# Swapping residues in a minibinder against Cu-Zn superoxide dismutase

The target was superoxide dismutase [Cu-Zn] from Thioflexithrix psekupsensis.

Target sequence: MASFAADHSSHNHTPAAAVENGVVVTLHLISNQGIEKEIGTVTLSDSSYGLLLTPQLTDLTAGIHGFHVHQNGSCEPLEKDGQMVAGLAAGGHFDPHNTGKHLGPYADGHLGDLPPLVANENGEATLQVLAPRLKVADILGKSLMVHVGGDNYSDDPKPLGGGGPRLACGVIS

Starting binder: MEKIFYISDKIKVRQQVIAGRSVIQFFVGDIQLFAVSVPEKNFEKALEAAKEALKKNPQLRKFIEDQ

The predicted pose of the binder on its target:
Amino acid sequence: MASFAADHSSHNHTPAAAVENGVVVTLHLISNQGIEKEIGTVTLSDSSYGLLLTPQLTDLTAGIHGFHVHQNGSCEPLEKDGQMVAGLAAGGHFDPHNTGKHLGPYADGHLGDLPPLVANENGEATLQVLAPRLKVADILGKSLMVHVGGDNYSDDPKPLGGGGPRLACGVIS
Amino acid sequence: MEKIFYISDKIKVRQQVIAGRSVIQFFVGDIQLFAVSVPEKNFEKALEAAKEALKKNPQLRKFIEDQ
Repeated sequence: MASFAADHSSHNHTPAAAVENGVVVTLHLISNQGIEKEIGTVTLSDSSYGLLLTPQLTDLTAGIHGFHVHQNGSCEPLEKDGQMVAGLAAGGHFDPHNTGKHLGPYADGHLGDLPPLVANENGEATLQVLAPRLKVADILGKSLMVHVGGDNYSDDPKPLGGGGPRLACGVIS
Repeated sequence: MEKIFYISDKIKVRQQVIAGRSVIQFFVGDIQLFAVSVPEKNFEKALEAAKEALKKNPQLRKFIEDQ
């Protein structure tokens, strides 16, 4: 009796970096009414080159989305000027050294500033990004935030990279 | 329409239109290092700014070199 072997080969490139200790963060769409539909996950893992973030997200508007670690581990709305604001309980971008600057993931601004996510025409974001200044341990208990707009790694011409309103959020636990 | 080219032996650039905007992505292997969305008239400026940002981080340079 001849045995059968399945032969599968992958054409995808894999990074040489070591990957450790996956933490799975579940993300939800958020609104001024609260936490809404679950849209998938971002898996966090440590590598010899920093934090790897692996999204498996849907239901995003097509295009580039600002992507950041926020200070507080809450995705709830808060009231500001008589209006409920989506995800305001998360606070600002994680900035433990009080730099006060939005300079992207590779310069000496907010430590929580990550490479942006890109959603395809089907609303899917699956491309892995690297944050060389972070480890998983640095961000436990905080939140991941996806913004409506993009991120140009600058406070010019718009503050905080131009991301604007908060679109999706998950607590890093 | 998608355009793909390399700016070094390891950094791949993808330019495509997503939702009516030009999106420029930079990859090493399967990892997206940088992405910008610009009006077409600003494409060359955005590309140069991204190249400069990528050059300034030694840890990122080491990652790229090791791939």

Nothing here was measured: every structure and outcome is a computer prediction.

## 1. I31V and L60I

Swapping in I31V and L60I was predicted to be helpful. On the binder's fourth strand, the shorter Val31 gave up target Leu52 but still met Gln128 and Val129. On its second helix, Ile60 kept target Tyr106 and added Pro132, a ring well suited to a nonpolar partner. Either swap could explain the gain, and both entered the baseline, the design to beat.

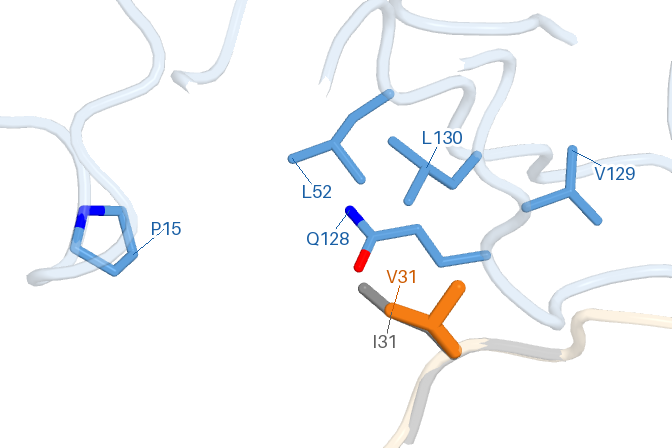
I31V near target Leu52, Gln128 and Val129, with the old side chain gray, the new one orange and the target blue. Only one of the repeated predictions is pictured each time, with dashes for its possible hydrogen bonds; the text counts only contacts that most of the models share.

## 2. V31T and Q32V

Together, V31T and Q32V were predicted to be harmful. Thr31 added a hydrogen bond to target Gln128. Val32 met target Leu127 and kept the backbone pairing with Gln128, but lost glutamine's hydrogen bond to the Pro116 backbone. That loss, or a hydroxyl beside nonpolar Val129, may have been the cost. The baseline stood.

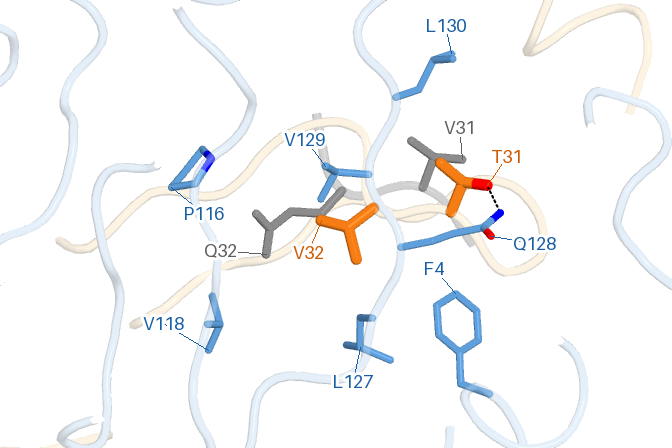
Q32V and V31T with target Pro116, Leu127, Gln128 and Val129.

## 3. V31L and S37W

The mutant carrying V31L and S37W was also predicted to be harmful. Both enlarged fourth strand reached further, Leu31 to target Leu130 and Trp37 to target Gly63. Meanwhile binder Ala19 lost target Ala62, and binder Val23 lost target Val118. The added bulk may have shifted the binder, and neither swap was kept.

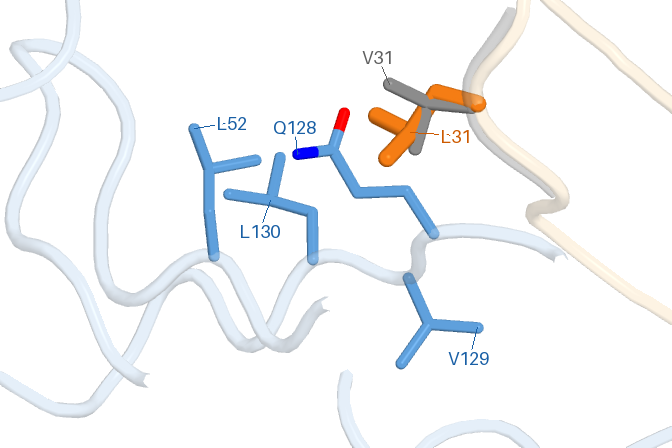
V31L beside target Gln128, Val129 and Leu130.

## 4. D9G and F34H

Combining D9G with F34H was predicted to be helpful. Binder position 9, in a loop, had no lasting contact before or after. On the fourth strand, His34 lay against target Tyr153 as phenylalanine had, and also hydrogen-bonded to it. A ring with polar nitrogens suits a tyrosine partner, although Gly9 may have contributed too.

Both swaps joined the baseline. In it, binder Val31, Gln32 and Ala35 gained target Leu130, Leu127 and Ile64 respectively, while binder Ser37 eased away from Ile64.

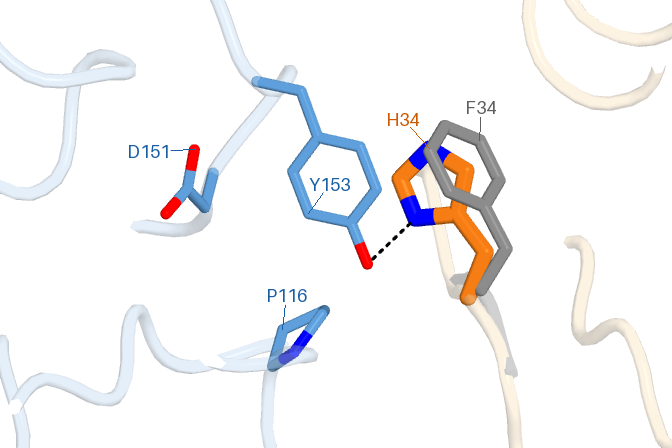
F34H with target Pro116, Asp151 and Tyr153.

## 5. R14T and F63V

The pair R14T and F63V was predicted to be very harmful. Binder position 14, on the second strand, stayed clear of the target. On the second helix, Phe63 had spanned target Tyr49 and Leu130, whereas Val63 reached only Tyr49. Valine was probably too short, though an effect of Thr14 on the fold remained possible. The mutant was dropped.

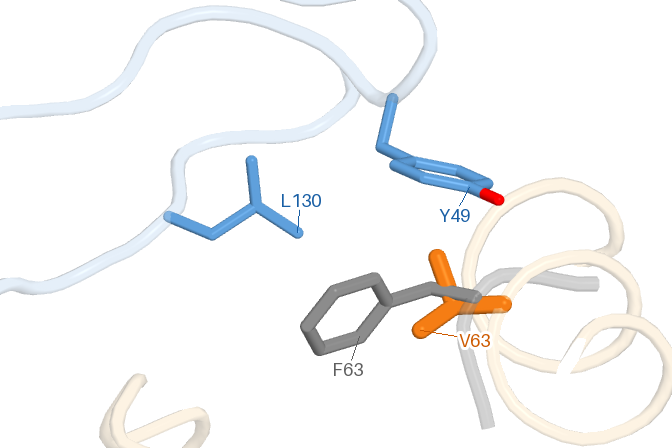
F63V with target Tyr49 and Leu130.

## 6. F27W and V31Q

With F27W and V31Q, the mutant was predicted to be strongly harmful. Trp27, on the third strand, met target Leu127 just as phenylalanine had. Gln31 retained target Leu130 but lost Gln128 and Val129, suggesting that a long polar side chain fitted this largely nonpolar patch poorly. The baseline kept Phe27 and Val31.

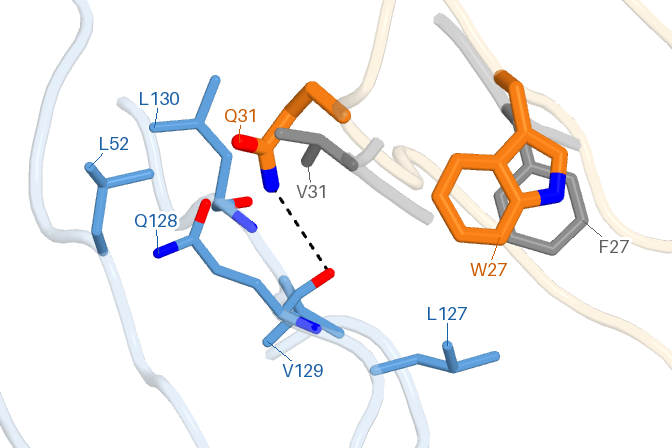
V31Q and F27W near target Leu127, Gln128, Val129 and Leu130.

## 7. V23W, V31M, S37H and K56Y

As a group, V23W, V31M, S37H and K56Y were predicted to be very harmful. Trp23, on the third strand, added target Gly63 to Ile64, and Met31 kept valine's partners. His37 and first-helix Tyr56 only grazed the target. However, binder Ile18 lost target Ala62, and binder Ala19 lost its backbone hydrogen bond to target Glu121. The bulky Trp23 may have pushed that edge away. None was retained.

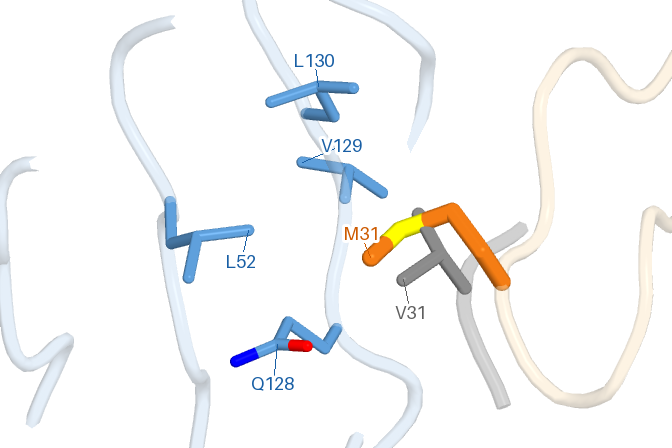
V31M with target Gln128, Val129 and Leu130.

## 8. I60V and F63L

Shrinking the second helix's side chains with I60V and F63L was predicted to be severely harmful. Ile60 had by now been touching target Tyr106, Leu130 and Pro132, but Val60 merely brushed Tyr106. Leu63 still met target Tyr49 and Leu130, though without an aromatic face. The smaller pair probably underfilled this hydrophobic surface, and the baseline was unchanged.

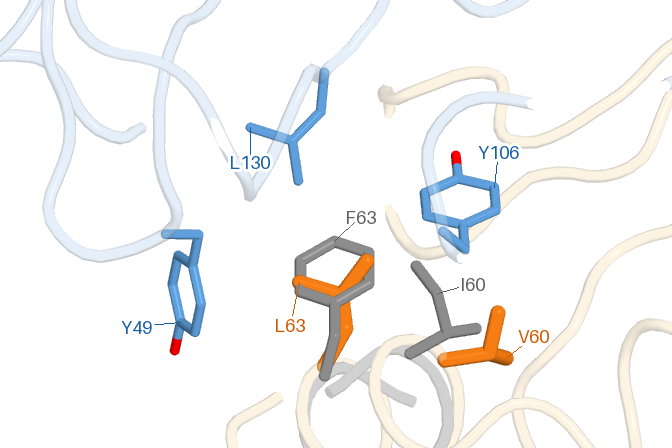
F63L and I60V near target Tyr49, Tyr106 and Leu130, with the old binder overlaid on the new pose.

## 9. R14A, A19V, L33R and N57R

The swaps R14A, A19V, L33R and N57R were together predicted to be very harmful. The binder could not be placed reliably, so its new contacts were unknown. In the baseline, Leu33 had made backbone hydrogen bonds to target Tyr106 and Tyr153, and the loop residue Asn57 had rested against target Tyr106 and Pro132. Long, charged arginines may have crowded this region, but no single swap could be blamed. All were discarded.

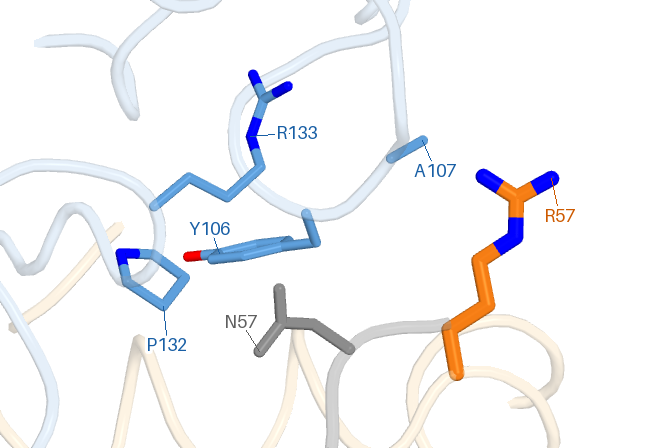
N57R near target Tyr106, Pro132 and Arg133, with the mutant overlaid on the baseline's pose.

## 10. A35V, A53L, K56R and F63T

Introducing A35V, A53L, K56R and F63T was predicted to be strongly harmful. Val35 extended from target Ile64 to Pro116 and Val118. On the first helix, Leu53 settled against target Tyr153, while Arg56 made no lasting contact. Small, polar Thr63 lost target Leu130, as Val63 had, which may have outweighed the gains. The baseline held.

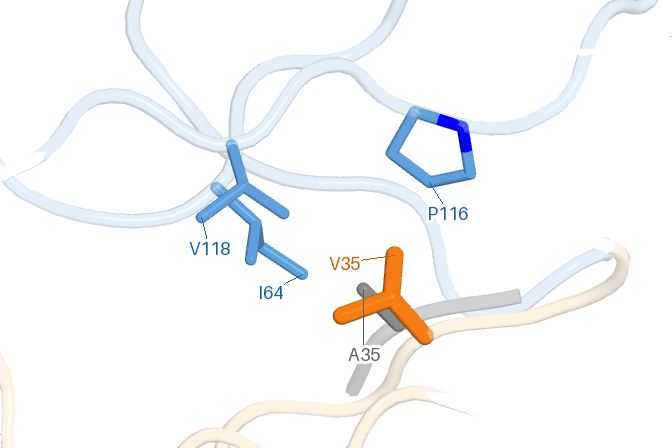
A35V with target Ile64, Pro116 and Val118.

## 11. F63W and Q67D

F63W paired with Q67D was predicted to be very harmful. Trp63 kept target Tyr49 and Leu130, and the binder's terminal Asp67 lost only a faint touch on Tyr49. Elsewhere, binder Gln32 lost target Leu127 and binder Ala35 lost target Ile64. The larger ring may have altered the seating, but the contacts did not clearly explain so large a penalty. Neither swap stayed.

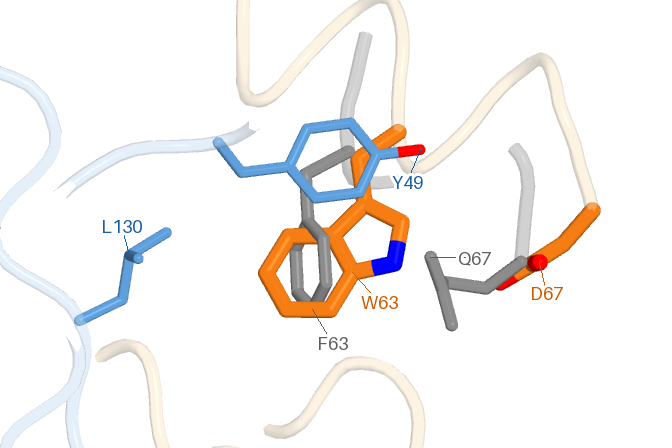
F63W and Q67D with target Tyr49 and Leu130.

## 12. V23F and Q32W

The double swap V23F and Q32W was predicted to be severely harmful, and no trustworthy binding arrangement emerged. Val23 had sat against target Ile64, while Gln32 had engaged target Pro116, Leu127 and Gln128. Large rings might not fit at these strand positions, and tryptophan could hardly reproduce glutamine's hydrogen-bond geometry. The mutant was set aside.

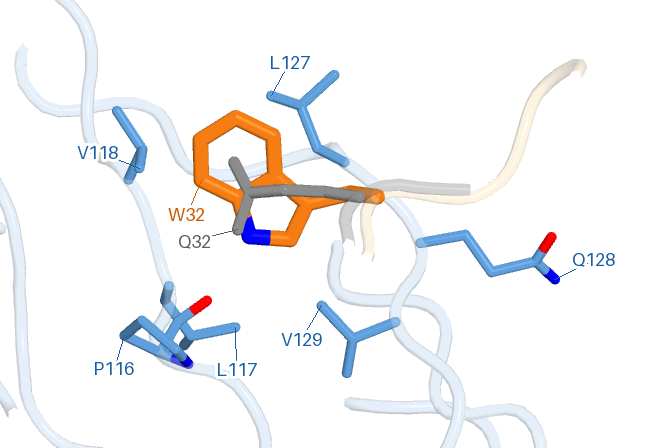
Q32W near target Pro116, Leu127 and Gln128, with the mutant overlaid on the baseline's pose.

## 13. N57F and K62Q

Making N57F and K62Q was predicted to be harmful. Phe57 kept target Tyr106 but lost Pro132, while second-helix Gln62 skimmed target Tyr49 as lysine had. Asparagine often stabilizes the turn into a helix, so replacing it may have disturbed the binder's local shape. The baseline remained.

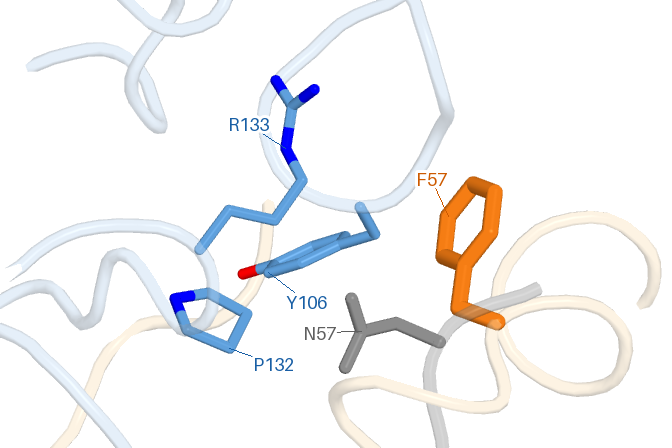
N57F with target Tyr106, Pro132 and Arg133.

## 14. A19G, S37A, L54I and Q59L

The set A19G, S37A, L54I and Q59L was predicted to be helpful. Gly19 lost target Ala62 but kept the loop's backbone hydrogen bond to Glu121. Ala37 remained marginal, and first-helix Ile54 touched target Tyr106 more lightly than leucine had.

On the second helix, Leu59 traded a hydrogen bond to the target's Ser48 backbone for contact with Tyr49 and Pro132. Covering those rings with a nonpolar side chain was a plausible source of the gain, though it was never tested alone. The whole set passed into the baseline.

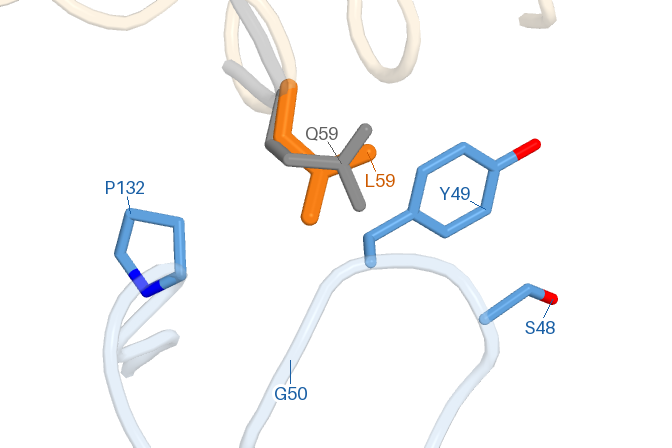
Q59L with target Ser48, Tyr49 and Pro132.

## 15. I18Y, L33V, N57M and I60R

A mutant with I18Y, L33V, N57M and I60R was predicted to be very harmful. Second-strand Tyr18 left target Ala62, and Met57 lost target Pro132, though Val33 preserved the backbone hydrogen bonds. Arg60 lost all of isoleucine's partners, and neighboring Leu59 came away from target Tyr49 and Pro132. A charge in this hydrophobic cluster was a likely problem. Nothing was carried forward.

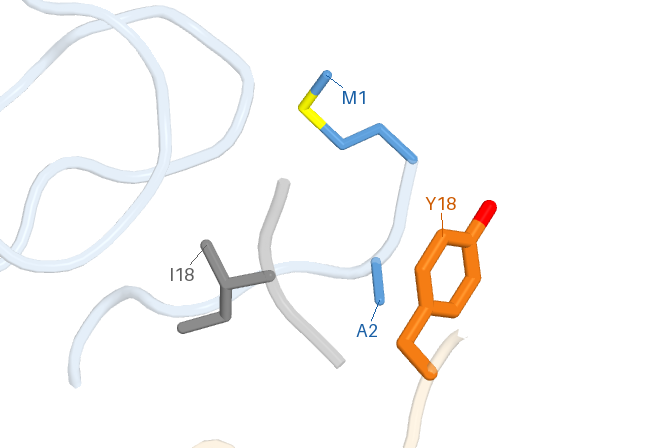
I18Y near target Met1 and Ala2, with the old binder overlaid on the new pose.

## 16. I18E and K56H

I18E with K56H was predicted to be harmless, with no clear benefit. Glu18 lost target Ala62, while His56 firmed up a contact with target Ala107. Binder Gly19, Val23 and Gln25 also lost their hold on target Glu121, Ile64 and Val118 respectively. That edge may therefore have been dispensable, or His56 may have compensated. The baseline was not replaced.

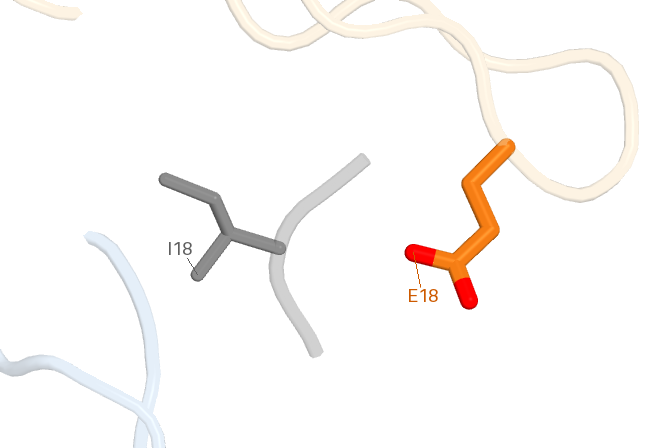
I18E, with the old binder overlaid on the new pose and no target residue close enough to draw.

## 17. Q25V and I60W

Pairing Q25V with I60W was predicted to be strongly harmful. Third-strand Val25 kept target Val118, and Trp60 kept target Tyr106, Leu130 and Pro132. Yet binder Val31 lost target Leu130, and binder Leu33 lost its backbone hydrogen bond to target Tyr153. Tryptophan may have wedged the fourth strand out of place. Both swaps were dropped.

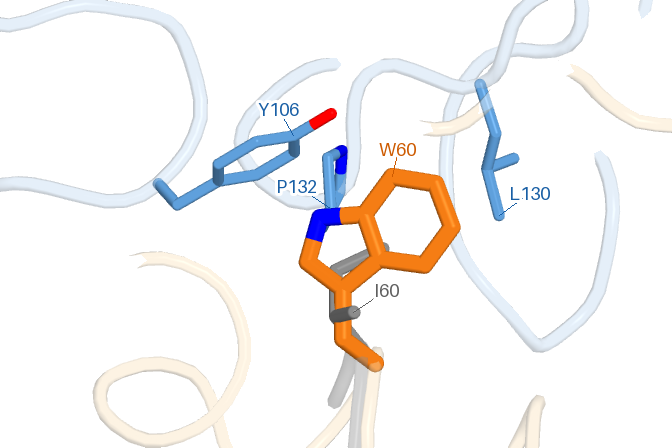
I60W with target Tyr106, Leu130 and Pro132.

## 18. Q15L and L33P

The combination of Q15L and L33P was predicted to be very harmful. Second-strand position 15 stayed off the target. Pro33 kept the backbone hydrogen bonds to target Tyr106 and Tyr153 and even leaned against Tyr106, so the contacts did not explain the result. Proline lacks a backbone NH and may have weakened the binder's own sheet. The baseline stood.

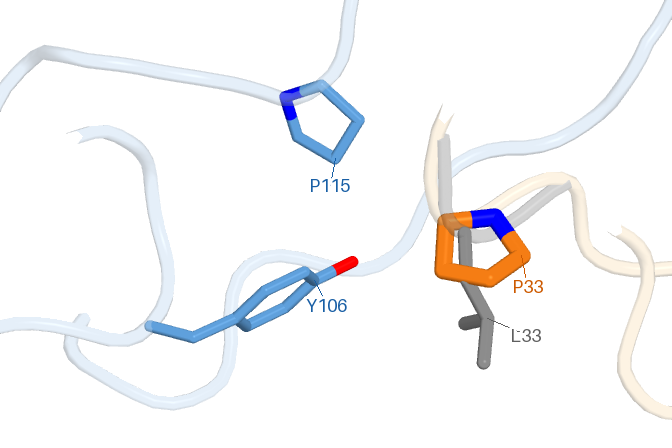
L33P with target Tyr106 and Pro115.

## 19. D30L, Q32I, I54M and D66F

Together, D30L, Q32I, I54M and D66F were predicted to be severely harmful. Leu30, in a loop, only grazed target Gln128, and Met54 drifted from target Tyr106. Ile32 gained target Val118 but lost the hydrogen bond to Pro116. At the end of the second helix, Phe66 lost target Tyr49, to which aspartate had hydrogen-bonded. Binder Ile60 also lost target Leu130 and Pro132. The new nonpolar groups apparently could not replace the polar anchors, and none was kept.

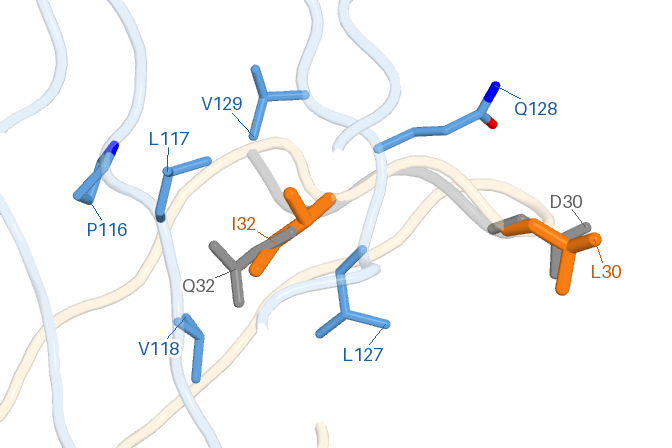
Q32I and D30L near target Pro116, Val118, Leu127 and Gln128.

## What this target wants from a binder

The best design was mutant 14, carrying D9G, A19G, I31V, F34H, S37A, L54I, Q59L and L60I. It was predicted to be far better than the start, with a confidently modelled interface.

Final binder: MEKIFYISGKIKVRQQVIGGRSVIQFFVGDVQLHAVAVPEKNFEKALEAAKEAIKKNPLIRKFIEDQ

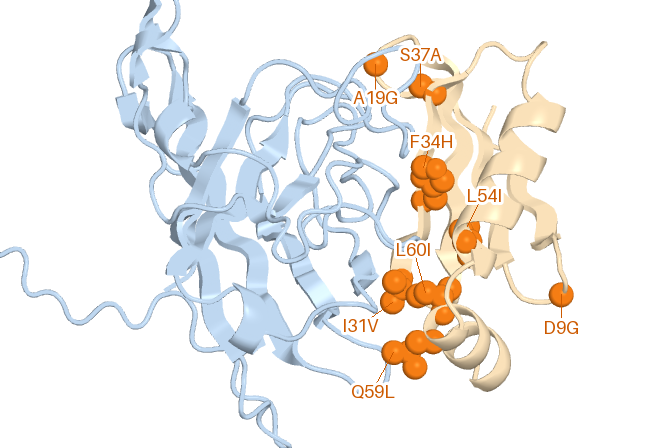
The final complex, with the target pale blue, the binder pale orange and side chains that differ from the start as orange spheres.

Because swaps always came in groups, preferences at single positions remain inferences. The predictions favored an interface carried by the binder's fourth strand and second helix.

On the strand, they favored a compact, nonpolar Val31 against target Val129 and Leu130. Gln32 paired its backbone with target Gln128 while its side chain hydrogen-bonded to Pro116. Leu33 offered its backbone to target Tyr106 and Tyr153, and His34 supplied a polar ring for Tyr153.

On the helix, they favored closely fitted hydrophobic side chains, Leu59, Ile60 and Phe63, over target Tyr49, Tyr106, Leu130 and Pro132. Small polar residues flanked this cluster: Asn57 in the preceding loop, and Asp66 hydrogen-bonding to Tyr49.

The predictions disfavored mutants with a smaller, bulkier or charged residue at binder position 60, any tested replacement of Gln32, Leu33, Asn57 or Phe63, or a large ring at position 23. Binder position 18 appeared more forgiving. Extra bulk often added a local contact while costing others, so the favored designs matched side-chain size to the surface and kept the fourth strand's hydrogen bonds.